What a Vibrio oxidoreductase surface asks of a small binder

The surface in question is a water-shy strand edge flanked by helices, where a binder can pair its own strand with the target's and rest greasy side chains on either side. It belongs to an SDR family oxidoreductase from Vibrio, and the sequence used here may be only one domain of it. The binder is a 93-residue miniprotein. All structures and outcomes below come from computation; nobody has measured them.

Target sequence: GDPSAPDVLVNNWISSPMPSLIGDQPVSGFINDLSSMATTLFAFGQISAERLREEDKEGVIVNVISHDDFHDVSGLESANSMITGFTHSWAKELTPFGIRVGGVVPAIHNSDGKLNRCHWAQLQDELTRTTEYIVSNDYFSGRVVAAEV

Starting binder sequence: EKIYKPIGALFGFQDADDDDDPKIIFGTFVYDLDKDIVTITDNKGKKSKYKVKRKRRKDIVVELNAKDEDGDDKLTLAIAIMPDEDDEIEVDD

Structure prediction before any mutation:
């Protein structure tokens, strides 16, 4: 038979950030980026929920942004907002089944609106630690935490 | 050489909050279609290799059930395939 559904599912977005509003980015580029992110995250969310529900298992889904190449703060904030919306909505839908949904996003530095490249390794460690925190805390659901370095 | 780099990944593991330490890995993913090996390179350059045991596809998602080379750790991984990248991945059933 098939192996048991996992208790923990990490829905990891690792592609490029959303484009800037002010730049010369064509609308078709924005549509492609938005569609790719939304479709991927939703498809993974569906599979995660289906696997747990099919076996009547409690569990946790953690939505994570781990991409390090954000060109500006607005691209990162847009991706964070999408993750936050999915996390809130899915948590409400899945709570009756004993399934928690949390989120982890990179913190935004306000010195120049851009992340420092030399902090990338530390950021990945913080994403891991924060994800492990969410997994270990049964009361955590419907919330998104910024990983700080 | 048939190497695929997914734009998103879904990890699954068992009993993460009991006695076992969870193995949550962020980094670069490559899937070697010829060898059926997923290699994850973390942000410190450490590579972890998992042999794919089963592949299933639903729409844009390819589910991979994999184990490390010793077979002790299980990795349930899903990758997203956009239409312009999908002609090289074969699946079970």
């Amino acid at each position: 038979g098939d192996p048991s559904a996992p208790d923990v599912l990490v829905n990891n977005w690792i592609s490029s950030p959303m484009p800037s509003l002010i730049g010369d980015q064509p609308v078709s580029g924005f549509i492609n980026d938005l569609s790719s992110m939304a479709t991927t995250l939703f498809a993974f969310g569906q599979i995660s929920a289906e696997r747990l529900r099919e076996e009547d298992k409690e569990g946790v889904i953690v939505n994570v942004i781990s991409h390090d190449d954000f060109h500006d703060v607005s691209g990162l904030e847009s991706a964070n907002s999408m993750i936050t919306g999915f996390t809130h909505s899915w948590a409400k839908e899945l709570t009756p089944f004993g399934i928690r949904v949390g989120g982890v996003v990179p913190a935004i530095h306000n010195s120049d609106g851009k992340l420092n490249r030399c902090h990338w390794a530390q950021l990945q460690d913080e994403l891991t630690r924060t994800t492990e925190y969410i997994v270990s805390n049964d009361y955590f659901s419907g919330r998104v935490v910024a990983a700080e370095v | 050489e048939k190497i695929y780099k997914p734009i998103g990944a879904l990890f699954g593991f068992q009993d993460a909050d009991d006695d076992d330490d969870p193995k949550i890995i962020f980094g670069t993913f490559v899937y070697d279609l010829d060898k059926d090996i997923v290699t994850i390179t973390d942000n410190k350059g450490k590579k972890s290799k998992y042999k794919v045991k089963r592949k299933r596809r639903k729409d844009i998602v390819v589910e991979l059930n994999a184990k490390d080379e010793d077979g002790d750790d299980k990795l349930t991984l899903a990758i997203a395939i956009m239409p312009d990248e999908d002609d090289e991945i074969e699946v079970d059933d």

On the target, the strand from D7 to W13 forms the center of the site. One helix brings T40, F44 and I47; another brings Q124, L127, T128 and T131. In the starting model, the binder's first strand pairs with the target strand: the backbones of I7, A9, F11 and F13 hydrogen-bond with those of target residues between D7 and S15. Binder L10 rests against target L9, N11 and F44, while binder F26, in a loop, covers V10, V64, L127 and T128. Each candidate below changes the parent, meaning the best design so far.

1. What if two small residues change together, G12A in the binder's first strand and A80S in its sixth? The pair is predicted to be harmless, ranking level with the parent, which stays. A12 now packs on target L9, where G12 made only slight contact. S80 keeps A80's contact with T40 and adds F44. Both replacements are still small, which may be why so little shifts.

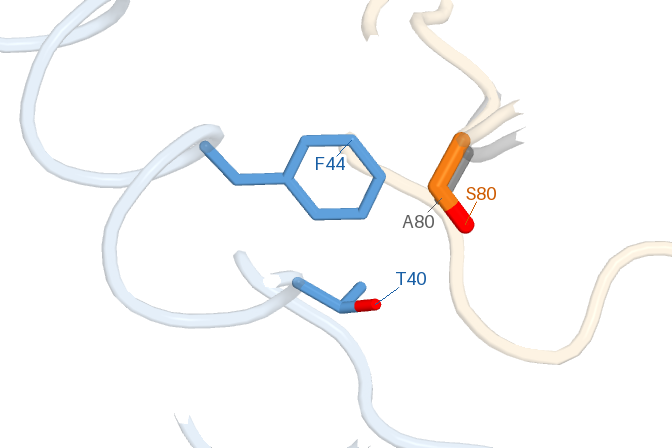
Close-up of A80S, with the old side chain gray, the new one orange and target residues T40 and F44 blue. These views use one predicted model apiece and draw its polar contacts as dashes; the text counts only contacts that most of the models share.

2. How does the parent respond to I24N, a mutation in a binder loop? The candidate ranks worse in the predictions, so the parent is kept. I24 packs on target T131, but N24 has no contacts that can be read reliably. A likely reason is that a polar side chain replaces a greasy one that was packed against the target.

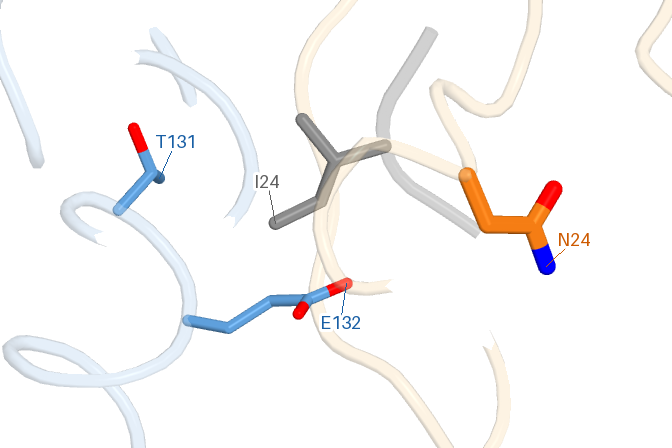
Close-up of I24N, laid onto the earlier design's pose, with target residues T131 and E132.

3. Does it matter which positive residue sits at position 56, in the binder's fourth strand, if R56K swaps one for the other? The mutation is computed to be favorable, and this candidate becomes the parent. Yet R56 forms a salt bridge with target D2, while K56 holds no steady contact with the target. The positive charge remains, but the contacts leave the improvement unexplained.

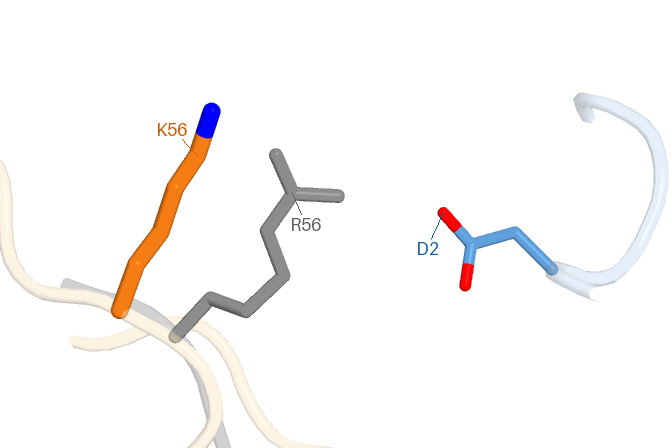
Close-up of R56K, with target residue D2.

4. What follows from A9E in the first strand combined with K58F in the fourth? This candidate is predicted to be strongly harmful, and the parent stands. A9 pairs its backbone with that of target N12, and K58 hydrogen-bonds to target Q46; neither replacement has a dependable modelled position. Phenylalanine's side chain cannot replace the lysine's hydrogen bond, and glutamate brings bulk and charge to the alanine's place. Either could contribute, and the pair cannot say which matters more.

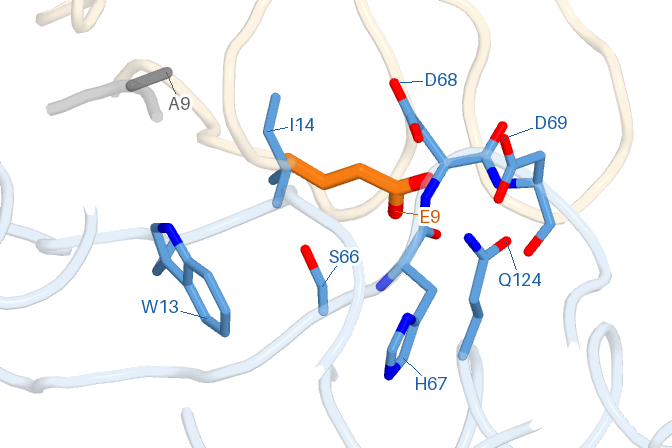
Close-up of A9E, laid onto the earlier design's pose, with target residues W13, I14, S66, H67, D68, D69 and Q124.

5. Suppose polarity is swapped at both ends of the pairing strand, with I7K near its start and Q14L in the loop just after it. Is that tolerated? By the score, the candidate is far inferior, and the parent remains. I7 pairs its backbone with target I14 and S15 and packs on S15, while the side chain of Q14 hydrogen-bonds to the backbone of S4 and A5. The model places neither new residue with confidence. Leucine's side chain cannot make hydrogen bonds, which may be part of the loss, but the two mutations are not separated.

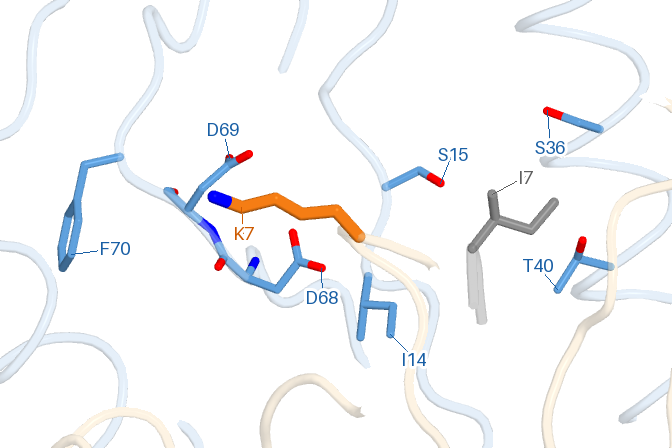
Close-up of I7K, laid onto the earlier design's pose, with target residues I14, S15, S36, T40, D68, D69 and F70.

6. Can the first strand take a proline, L10P, while a loop aromatic is trimmed by F26L? The combination is computed to be very unfavorable, so the parent carries on. L10 packs on target L9, N11 and F44; F26 packs on V10, N12, V64, L127 and T128. Contacts for P10 and L26 are too uncertain to interpret. Proline commonly disrupts strands, a plausible cause here, though the smaller side chain at 26 may also contribute.

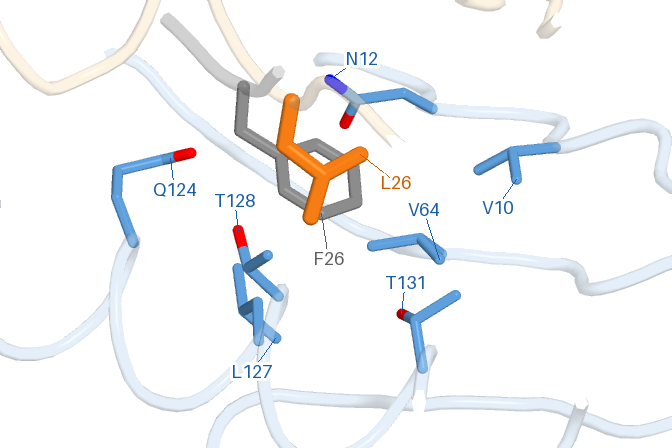
Close-up of F26L, with target residues V10, N12, V64, Q124, L127, T128 and T131.

7. Would a larger greasy residue serve at position 60, a binder loop, through I60F? The prediction says it is harmful, and the parent is unchanged. I60 packs on target T39, whereas F60 cannot be placed with confidence. Both side chains are hydrophobic, so the added size is a possible culprit, but no clear contact confirms it.

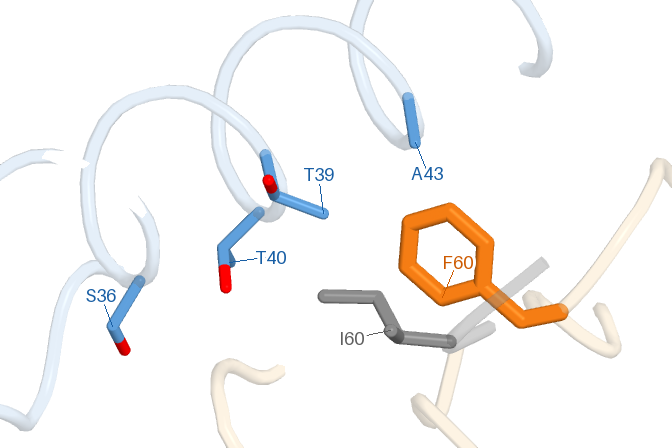
Close-up of I60F, with target residues S36, T39, T40 and A43.

8. What do two lysines do in the binder's loops, as Q14K and F26K? This candidate ranks far worse by prediction, leaving the parent in place. The parent's Q14 side chain reaches the backbone of S4 and A5, and F26 covers V10, N12, V64, L127 and T128. Neither lysine settles into a trustworthy pose. A charge in place of the aromatic ring probably suits that largely greasy patch poorly, but Q14K changes too, so the blame stays shared.

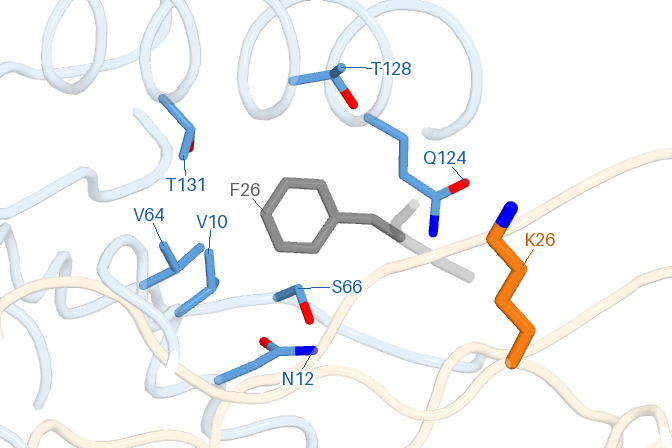
Close-up of F26K, laid onto the earlier design's pose, with target residues V10, N12, V64, S66, Q124, T128 and T131.

9. Is a polar side chain acceptable in the middle of the pairing strand, as in F11Q? The model rates the mutation as severely harmful, and the parent holds. F11 pairs its backbone with that of target V10; Q11 has no reliable pose. Since only one residue changes, the predicted loss belongs to it. The likely issue is polarity, with glutamine standing where a hydrophobic side chain was.

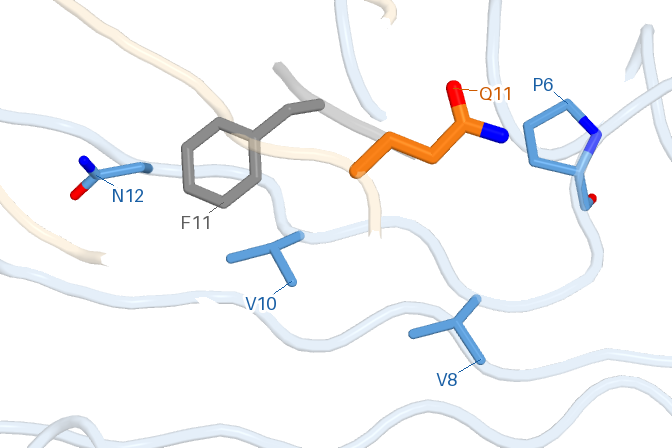
Close-up of F11Q, laid onto the earlier design's pose, with target residues P6, V8, V10 and N12.

10. What does removing one negative charge do at position 42, in the binder's third strand, through D42N? The candidate is predicted to be superior and becomes the parent. Position 42 itself offers little explanation, as both D42 and N42 make only slight contact with target Q124. Elsewhere, T28 gains a hydrogen bond to D68, K44 a salt bridge with D125, and K58 packing on A43, while Q14 loses its bond to the backbone of S4. Those shifts accompany the gain without proving its cause.

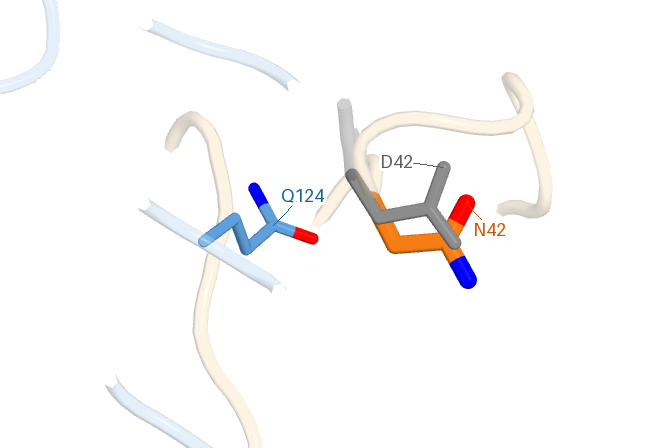
Close-up of D42N, with target residue Q124.

11. Can an aromatic ring stand in for a polar loop residue, as N43F proposes? It is computed to be neutral, and the parent stays as it is. N43's side chain hydrogen-bonds to the backbone of A121, and the residue also bonds to D125 and packs on A121 and Q124. F43 instead packs on H67, D68, W120, L123 and Q124. The binder's backbone bond to Q124 survives in both. Broader packing may offset the lost polar contacts.

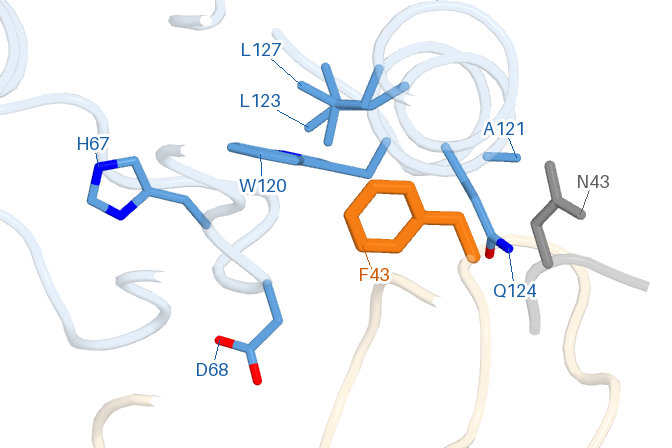
Close-up of N43F, with target residues H67, D68, W120, A121, L123, Q124 and L127.

12. Does a longer side chain help in the sixth strand, where A78M replaces alanine with methionine? The score places this candidate below the parent, which is retained. A78 packs on target F44, while M78 packs on I47. Meanwhile L10 loses its own contact with I47, F26 loses S66, and T28 loses its bond to D68. New salt bridges from R54 and K56 to D2, and A80's packing on F44, do not bring the prediction level. The extra bulk may be crowding L10 away.

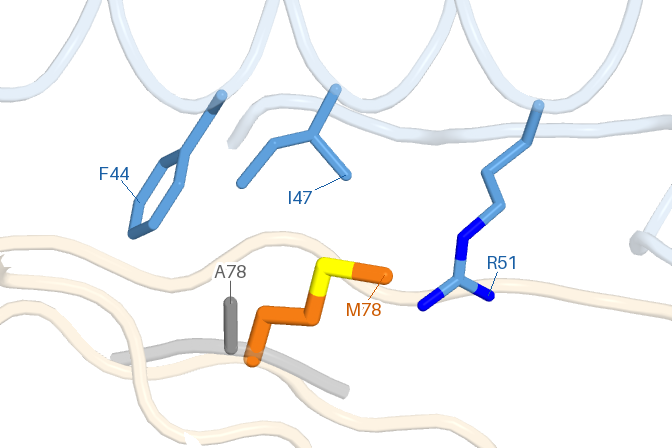
Close-up of A78M, with target residues F44, I47 and R51.

13. With nothing else altered, what does Q14F do in the loop after the first strand? The mutation is predicted to be very harmful, and the parent survives. Q14 hydrogen-bonds to target K57; F14 packs on V8, L9 and R51 instead. V61 gains I47, but I7 loses its backbone bond and packing with S15, and L10 loses I47. The larger ring gains contacts of its own, perhaps at the expense of the strand beside it.

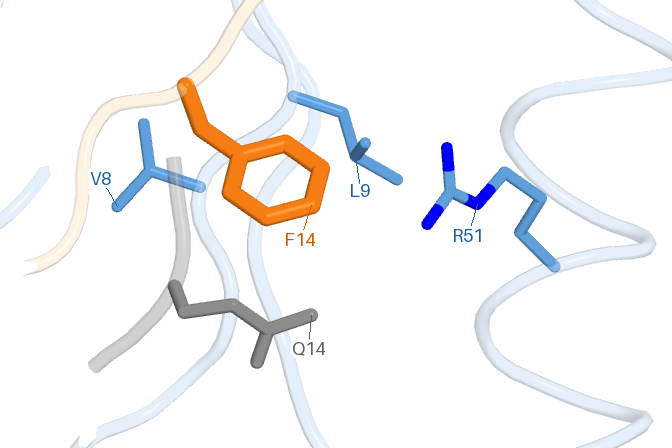
Close-up of Q14F, with the old binder laid onto the new pose and target residues V8, L9 and R51.

14. What if the first strand's glycine gains a branched side chain, as G8I? The outcome is computed to be highly unfavorable, so the parent is kept. G8 lies only lightly against target N12, I14, T40 and F44, and I8 cannot be positioned with confidence. Glycine has no side chain, so the simplest inference is that there is little room here for one this bulky.

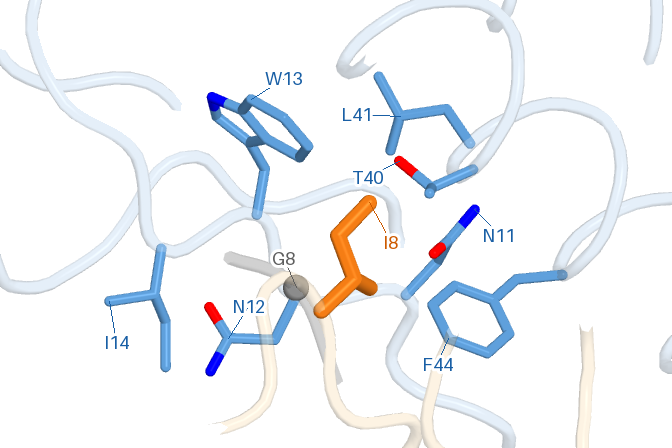
Close-up of G8I, with target residues N11, N12, W13, I14, T40, L41 and F44.

15. How does the first strand fare with two neighboring mutations, F11L and G12S? Together they rank better in the predictions, and the candidate becomes the parent. L11 keeps the backbone pairing with V10, and S12 packs on L9, which G12 only grazed. F13 gains V10, I24 gains V8 and F26 gains T131; D15 loses its backbone bond to D7, and F26 loses N12 and S66. Leucine stays hydrophobic and serine stays small, which may suit the strand, but the gain cannot be divided between them.

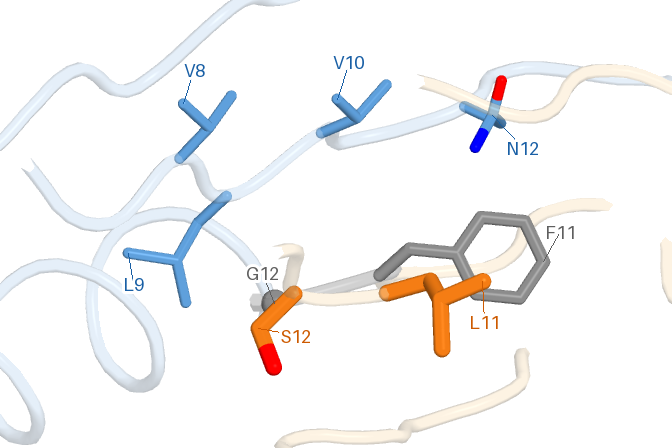
Close-up of F11L and G12S, with target residues V8, L9, V10 and N12.

That last parent is the overall best. It carries R56K, D42N, F11L and G12S, and is predicted to rank far better than the starting design.

Final binder sequence: EKIYKPIGALLSFQDADDDDDPKIIFGTFVYDLDKDIVTITNNKGKKSKYKVKRKKRKDIVVELNAKDEDGDDKLTLAIAIMPDEDDEIEVDD

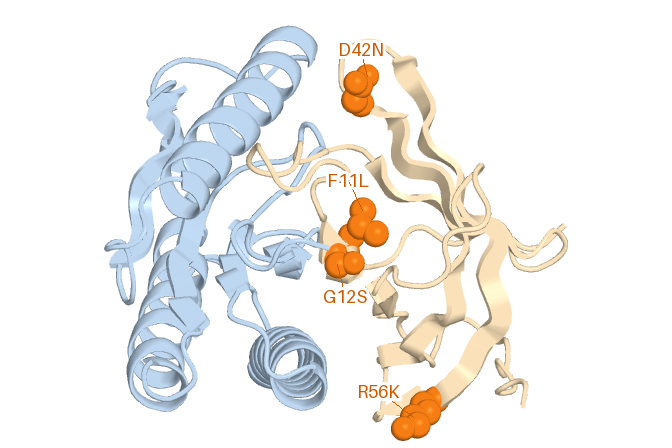
The whole final complex, with the target pale blue, the binder pale orange and the side chains that differ from the start shown as orange spheres.

What, then, does this target want from a binder? The predictions favor a first strand that pairs cleanly with the target strand from V8 to I14. Position 8 should stay glycine rather than isoleucine. Position 11 appears to need a greasy side chain: glutamine alone is very harmful, while leucine does well alongside G12S. Position 12 accepts small residues, though alanine and serine were each tried only with a partner mutation. At position 14, glutamine is the safe choice; phenylalanine fails on its own, and lysine and leucine fail in company.

Around the strand, the models favor hydrophobic contact without excess bulk. Isoleucine suits position 24 better than asparagine and position 60 better than phenylalanine, and alanine suits position 78 better than methionine. Phenylalanine at 26 covers the patch around V10, V64 and L127; its leucine and lysine replacements were tested only in losing pairs, so its importance is likely but not isolated. The same doubt covers the losses seen with I7K, A9E, L10P and K58F. Position 43 can be asparagine or phenylalanine. Lysine at 56 and asparagine at 42 are favored too, for reasons the contacts do not reveal. The main things to avoid are polar replacements for packed greasy residues and bulky side chains where glycine or alanine fits. New contacts alone are no guarantee, because a side chain can gain its own while its neighbors lose theirs.